Scientist: The target is a cystatin-A2-like protein from Hyperolius riggenbachi, possibly one domain of it: MAAETTTEKRCPSAKPHVVGGFGEEHPANKAVEDACHAVKTDFQKKSGENVAMFHPVSYKSQVVSGTNYLIKVDCGSGSYAHIKVHVPLPHAKEQHPTLLSFKLHKKEEDPLVPFEQPVLDV

The starting design is a 71-residue minibinder: SSSSYSPEELLQIVFQEMEDSGKIFESEEEVEEFAEYIARKRGIEDVEIVEEYIRWLGYHHPQFMKFRRAQ

Backbone model:
Amino acid sequence: MAAETTTEKRCPSAKPHVVGGFGEEHPANKAVEDACHAVKTDFQKKSGENVAMFHPVSYKSQVVSGTNYLIKVDCGSGSYAHIKVHVPLPHAKEQHPTLLSFKLHKKEEDPLVPFEQPVLDV
Amino acid sequence: SSSSYSPEELLQIVFQEMEDSGKIFESEEEVEEFAEYIARKRGIEDVEIVEEYIRWLGYHHPQFMKFRRAQ
Repeated sequence: MAAETTTEKRCPSAKPHVVGGFGEEHPANKAVEDACHAVKTDFQKKSGENVAMFHPVSYKSQVVSGTNYLIKVDCGSGSYAHIKVHVPLPHAKEQHPTLLSFKLHKKEEDPLVPFEQPVLDV
Repeated sequence: SSSSYSPEELLQIVFQEMEDSGKIFESEEEVEEFAEYIARKRGIEDVEIVEEYIRWLGYHHPQFMKFRRAQ
């Protein structure tokens, strides 16, 4: 059985400090909707997808130096994306959420499972 | 001040205490009481910063909070 196509990158050195694992899956809420809205343009640029819908359905959260969200996003026409978004700590100089990684062409029923963050360049 | 944790250290302390307790906060009073507990236990003088971190964690990780005033 073939696994899903993934776009992953590895950086062996500068990993984020992880405090906890991803928790249980929850229905999307305002915090997650705001995070999605903040990264939608970046998602479209990096994925090459121009989505008419970018509506979070559910998410898991992880405590790091801030919060990482793993979000199932309805992109329309039965196509879903799983995205990872970083929300900075309180009082951080930068308060804008950052798109960390994503997986495209998911189905609604595909489980929301953690995946490694891609790294930038070396 | 006497002891000052970095933001990352404070987050780790607060998260660990919340996770270890298994507490699900149902009111602001419970948040305030738990913050005082953490502050006393860890020697933190600024209880209000601990409260802020508990609220921030609960906002982004709702399994810790059943209390929200969203209107």

Where do they meet?

Colleague: Mainly around the target's S61 to T67 stretch and its L89 to H91 loop. The binder's first helix supplies L11, Q12 and F15, its third helix supplies E52, Y53, W56, L57, Y59 and H60, and the following loop adds H61 and P62. All structures and binding outcomes here come from computation, not measurement.

Scientist: Each step edits the binder and is compared with the parent, the best design so far. What about E to D at position 52 with H to N at 60?

Colleague: The pair is predicted to be damaging. In the parent, E52 hydrogen-bonds to the target's H91, and H60 to its Y69. The variant cannot be placed reliably. Both replacements may be too short to reach those partners.

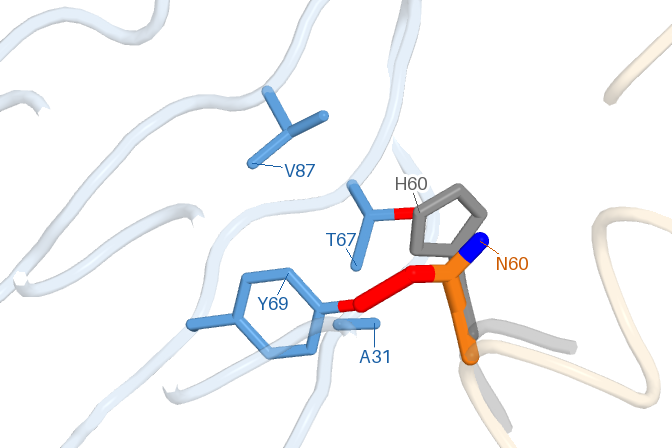
H to N at 60 near target T67 and Y69, with the old side chain gray, the new one orange and the target blue. Here and below, any dashes link polar atoms that lie close in one sampled model; the text counts only contacts that most of the models share.

Scientist: Q to E at position 12, with Y to F at 53?

Colleague: That is predicted to be neutral, so the parent stays. Position 12 trades a hydrogen bond to the target's H17 for contact with its V19. F53 rests on the target's P90 as tyrosine did, suggesting that the ring matters more than the hydroxyl.

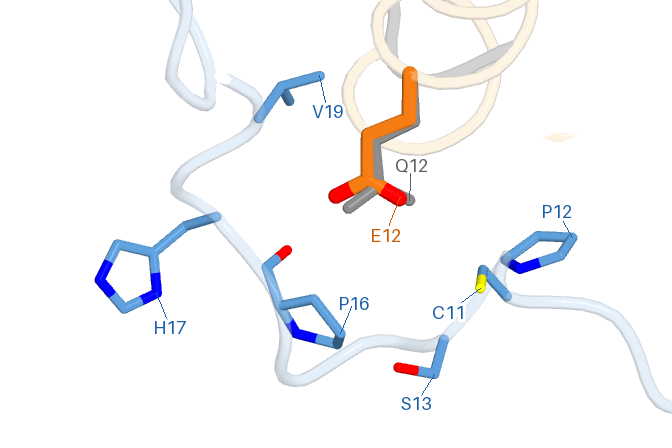
Q to E at 12 near target H17 and V19, with the old binder laid onto the new pose.

Scientist: Y to Q at position 53 and L to R at 57?

Colleague: This step is predicted to be deleterious. Y53 and L57 cover the target's P90 and V63, and the variant has no dependable pose. Polar and charged groups probably suit these nonpolar surfaces poorly.

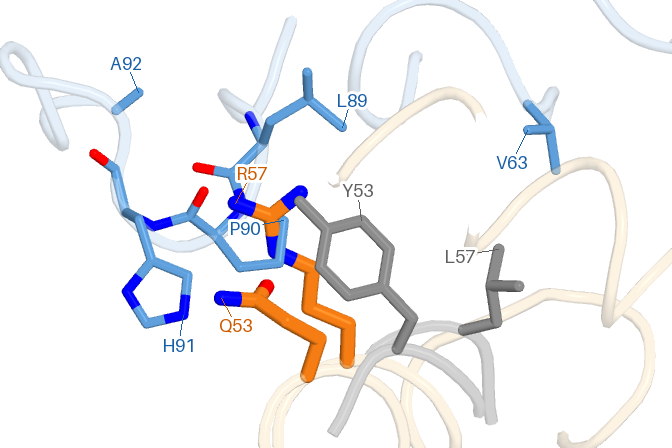
Y to Q at 53 and L to R at 57, overlaid on the parent's pose near target V63 and P90.

Scientist: Q to M at position 12, plus L to Y at 57?

Colleague: Together they are predicted to be damaging, and the binding mode becomes uncertain. Methionine cannot replace glutamine's hydrogen bond to the target's H17, and tyrosine may crowd its V63. Either could be responsible.

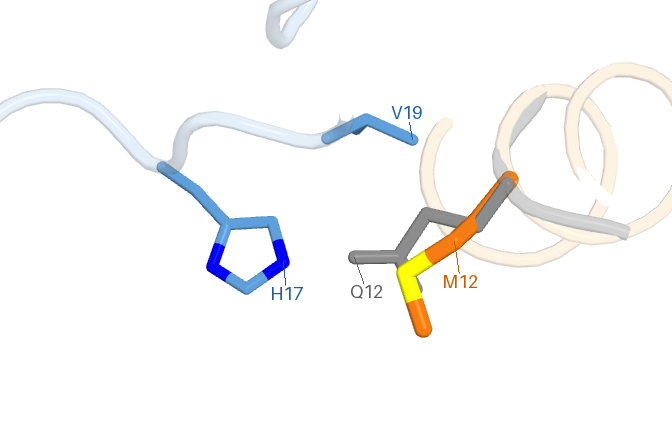
Q to M at 12, overlaid on the parent's pose near target H17 and V19.

Scientist: L to H at position 11, with Y to F at 53?

Colleague: This combination is predicted to be advantageous and becomes the parent. L11 touched the target's V63, S65 and L89; H11 keeps L89 and hydrogen-bonds to the V64 backbone. F53 stays on the target's P90. The binder's P7 also reaches target H91, and binder Y59 bonds to the backbone of target A31. Neither edit is tested alone here, so the credit is shared.

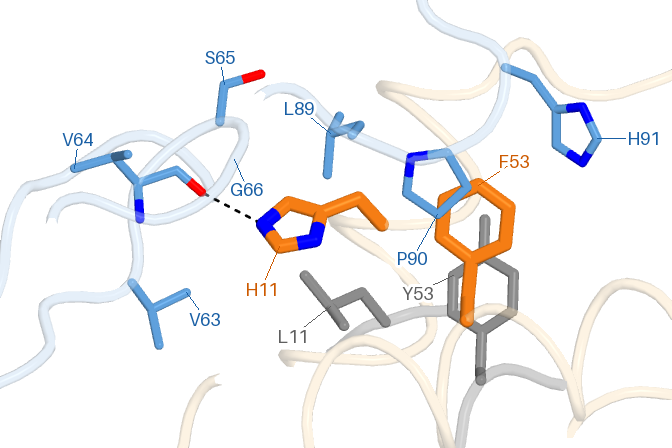
L to H at 11 and Y to F at 53 near target V64, L89 and P90.

Scientist: P to R at position 7 and F to A at 53?

Colleague: They are predicted to be strongly deleterious, with no trustworthy pose. P7 and F53 lay against the target's H91 and P90, so removing both rings plausibly leaves that loop unsupported.

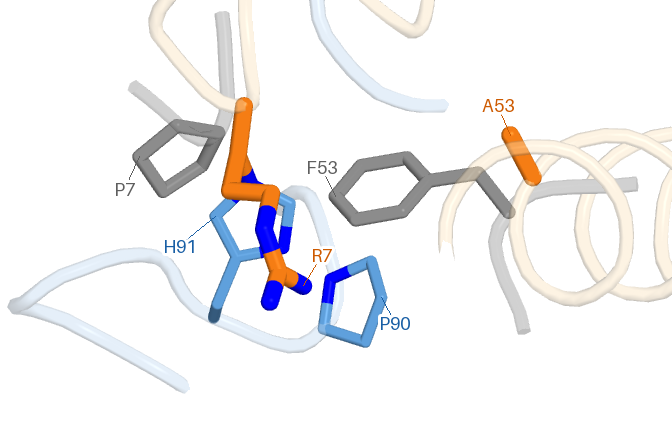
P to R at 7 and F to A at 53 near target P90 and H91.

Scientist: W to F at position 56, together with H to F at 61?

Colleague: That is predicted to be severely damaging. W56 spans the target's G66, T67, L89 and P90, while H61 hydrogen-bonds to its S61 and T67. The variant's placement is unclear, but phenylalanine is smaller than tryptophan and cannot make histidine's side-chain hydrogen bonds.

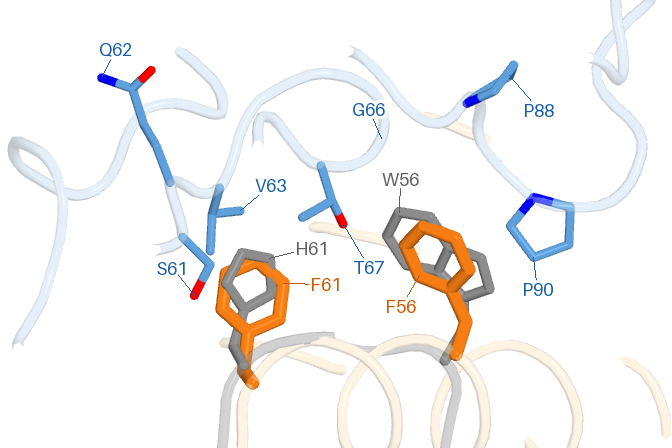
W to F at 56 and H to F at 61 near target S61, T67 and P90.

Scientist: E to K at position 8 alone?

Colleague: The edit is predicted to be deleterious. E8 sits against the target's L89, whereas K8 only grazes S65 and L89. Looser packing may contribute in this parent.

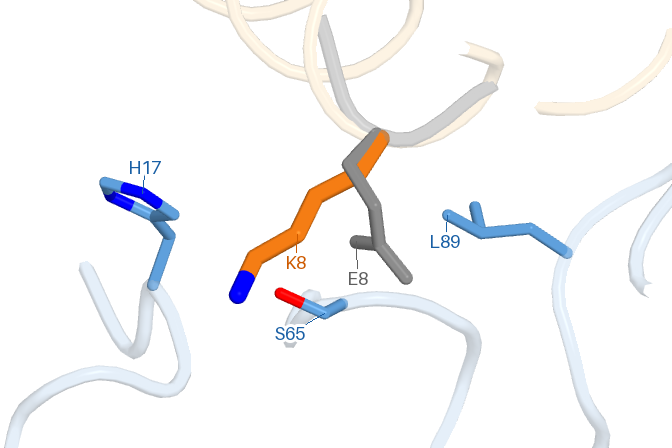
E to K at 8 near target S65 and L89.

Scientist: Q to I at position 12?

Colleague: On its own, it is predicted to be strongly damaging. Q12 touches the target's P16 and hydrogen-bonds to its H17; with isoleucine, no convincing pose emerges. Since glutamate was accepted in an earlier pair, a flexible polar side chain seems to fit better than a branched hydrophobic one.

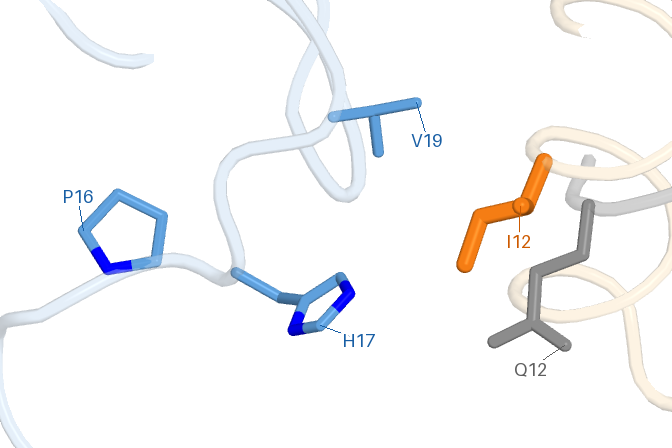
Q to I at 12 near target P16 and H17.

Scientist: P to A at position 62?

Colleague: Alanine is predicted to be deleterious. Proline contacts the target's H26 and Y59, but alanine retains only H26, and the binder's L57 loses target V63. Proline's rigidity may help position the neighbouring residues.

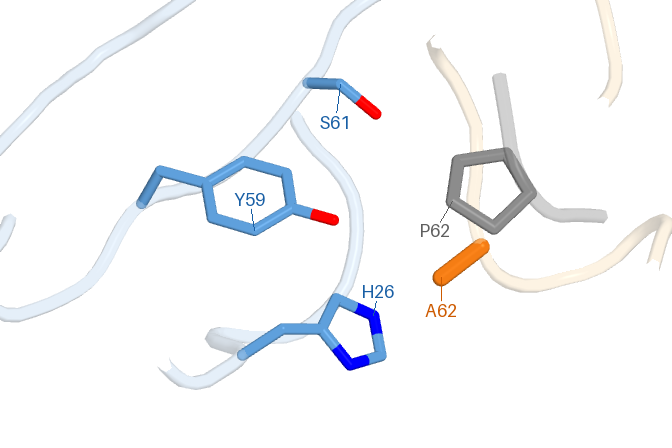
P to A at 62 near target H26 and Y59.

Scientist: F to Y at position 53 with W to F at 56?

Colleague: The step is predicted to be damaging. Y53 still meets the target's P90, but F56 exchanges target T67 for P88. The binder's P7 loses target H91, and binder Y59 loses its bond to target A31. The smaller ring at 56 may bridge the site less well, though it is not isolated.

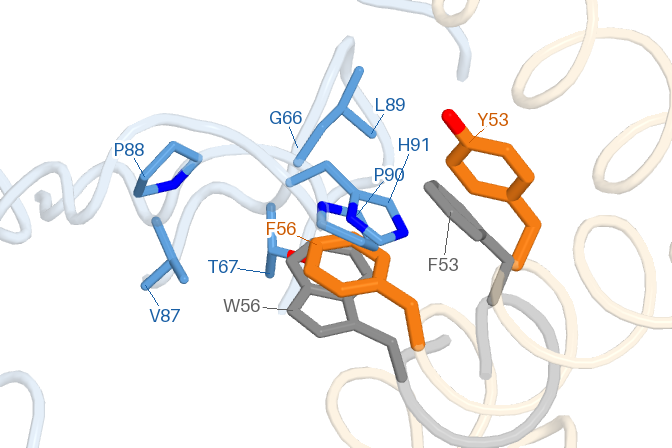
W to F at 56 and F to Y at 53 near target T67, P88 and P90.

Scientist: H to F at position 11?

Colleague: This is predicted to be beneficial and is carried forward. Histidine's hydrogen bond to the target's V64 backbone goes, but phenylalanine nestles against V63, V64, S65 and L89. The binder's F64 gains target V63, while its P62 loses target Y59. Covering this largely nonpolar patch appears to be worth more than the bond.

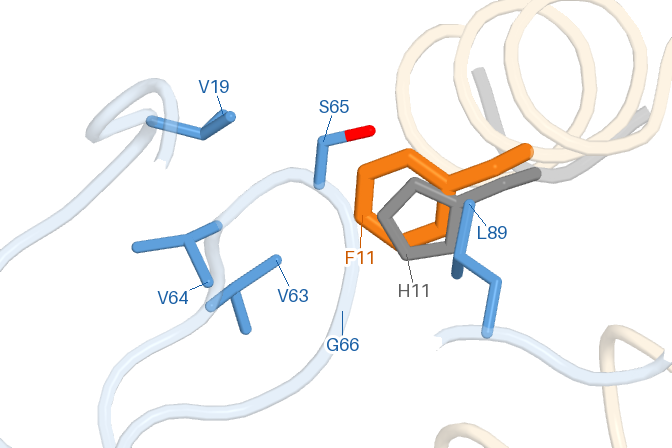
H to F at 11 near target V63, V64, S65 and L89.

Scientist: E to V at position 8 and F to W at 11?

Colleague: The pair is predicted to be highly deleterious. Position 8 remains marginal, and W11 keeps the target's V63, S65 and L89 while bonding to the V64 backbone. The binder's I49 gains target H91, but its H60, P62 and F64 lose contacts with target S61, H26 and V63, respectively. The bulkier ring may shift the binder.

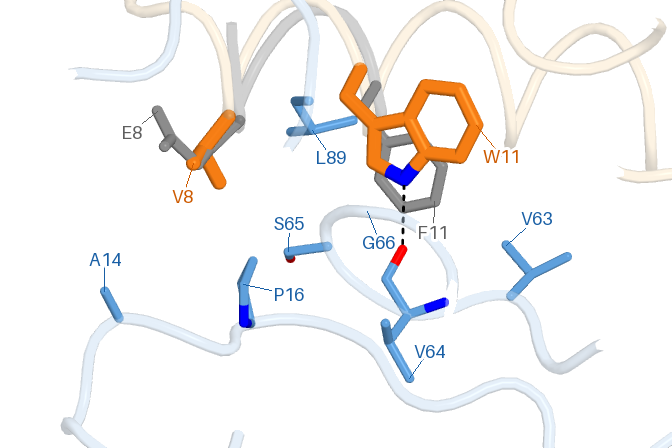
F to W at 11 and E to V at 8 near target V63, V64 and L89.

Scientist: E to K at position 8, with F to Y at 53?

Colleague: These are predicted to be advantageous, giving a new parent. Position 8 still just brushes the target's S65 and L89, and Y53 stays on its P90. The binder's P62 regains target Y59, while its P7, F11 and F64 lose target H91, V64 and V63, respectively. The contacts do not explain the gain. Both edits appeared in losing steps earlier, so context seems to matter.

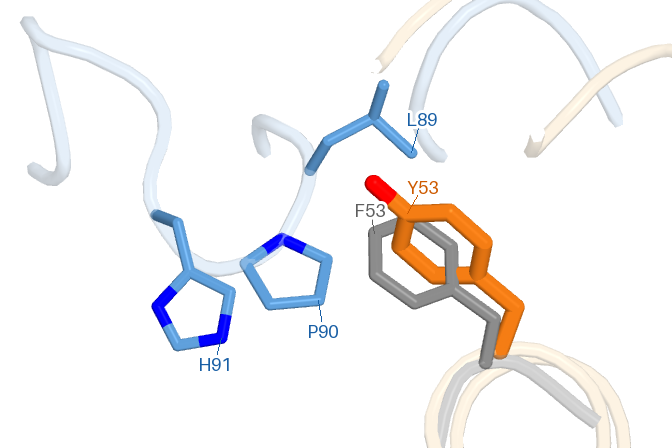
F to Y at 53 near target L89, P90 and H91.

Scientist: E to R at position 51?

Colleague: The charge reversal is predicted to be tolerated, leaving the parent unchanged. Neither side chain makes lasting contact with the target, which probably explains the indifference.

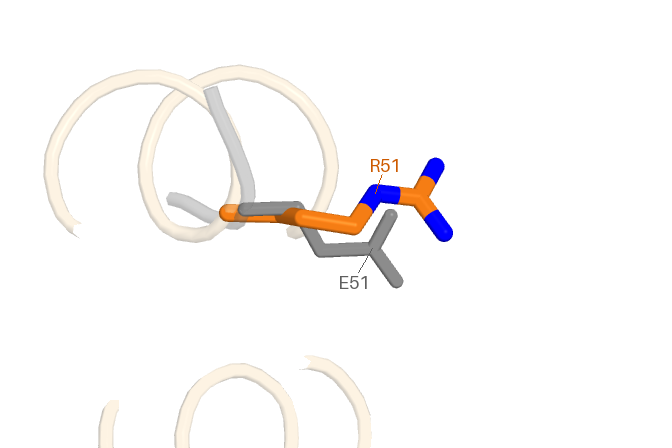
E to R at 51, with no target residue close enough to draw.

Scientist: Y to Q at position 53 and Y to E at 59?

Colleague: That is predicted to be severely damaging, leaving no reliable pose. These tyrosines lie on the target's P90 and A31, and smaller polar replacements presumably cover those surfaces poorly.

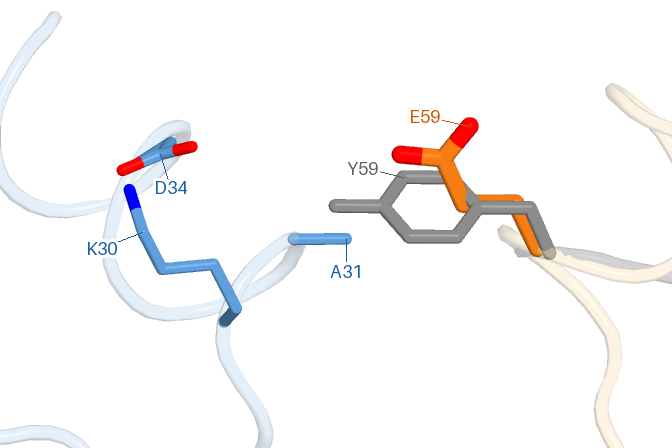
Y to E at 59 near target K30, A31 and D34.

Scientist: H to Q at position 60 with H to F at 61?

Colleague: The combination is predicted to be strongly deleterious, and its pose is unresolved. In the parent, the histidines hydrogen-bond to the target's Y69, S61 and T67. Rings that can both pack and bond seem well suited here, although neither histidine is replaced alone.

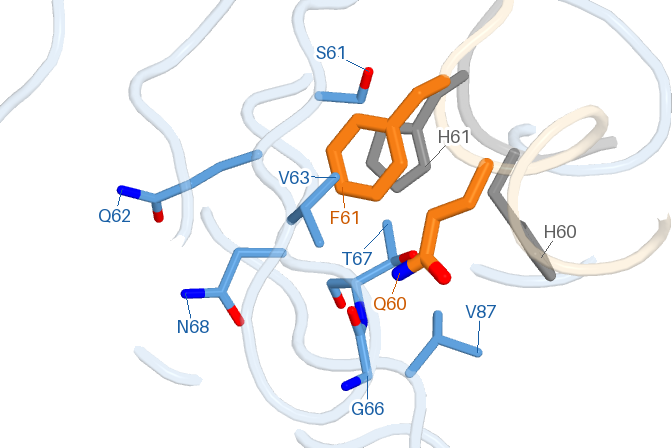
H to Q at 60 and H to F at 61, overlaid on the parent's pose near target S61 and T67.

Scientist: F to W at position 11, plus Q to S at 12?

Colleague: Those are predicted to be very damaging. W11 retains the target's V63 and L89 and adds a bond to the V64 backbone, while position 12 loses its faint contact with target S65. Tryptophan may be oversized, but serine could share the blame.

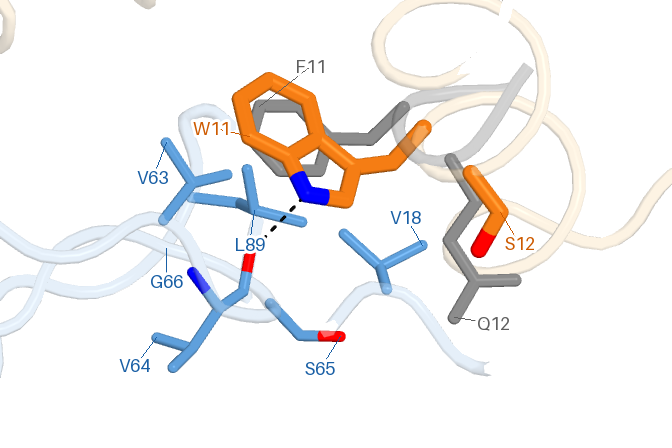
F to W at 11 and Q to S at 12 near target V63, V64 and L89.

Scientist: R to I at position 68 and R to P at 69?

Colleague: They are predicted to be beneficial and are kept. Neither position in this tail loop steadily touches the target, before or after, so the contacts offer no explanation. Reduced positive charge or a stiffer tail might contribute.

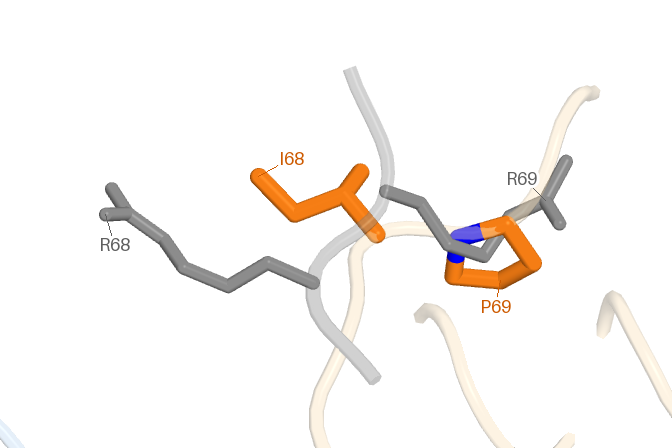
R to I at 68 and R to P at 69, with no target residue close enough to draw.

Scientist: Which design is best overall?

Colleague: That one: SSSSYSPKELFQIVFQEMEDSGKIFESEEEVEEFAEYIARKRGIEDVEIVEEYIRWLGYHHPQFMKFIPAQ

It differs from the start by K8, F11, I68 and P69. It is predicted to be far better, and its interface is modelled with confidence.

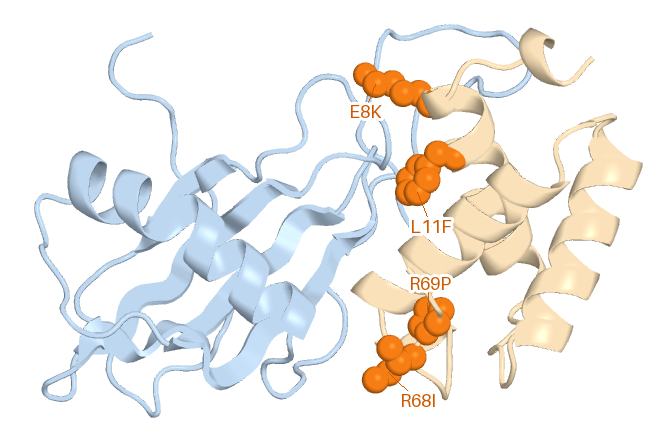
The final complex, with the target pale blue, the binder pale orange and the changed side chains as orange spheres.

Scientist: So what does this target want from a binder?

Colleague: The predictions favor nonpolar cover for the target's V63 and L89, from the binder's F11, F15 and L57, and aromatics against target P90, from W56 and either tyrosine or phenylalanine at 53. They favor retaining the binder's hydrogen-bonding residues: E52 for target H91, H60 for Y69, and H61 for S61 and T67. Position 12 seems to want a long polar side chain, while binder Y59 and P62 rest on target A31 and H26.

They disfavor isoleucine at 12 and alanine at 62. On the less certain evidence of paired edits, they also disfavor tryptophan at 11, non-aromatics at 53, a smaller ring at 56, arginine or tyrosine at 57, and replacing either interface histidine.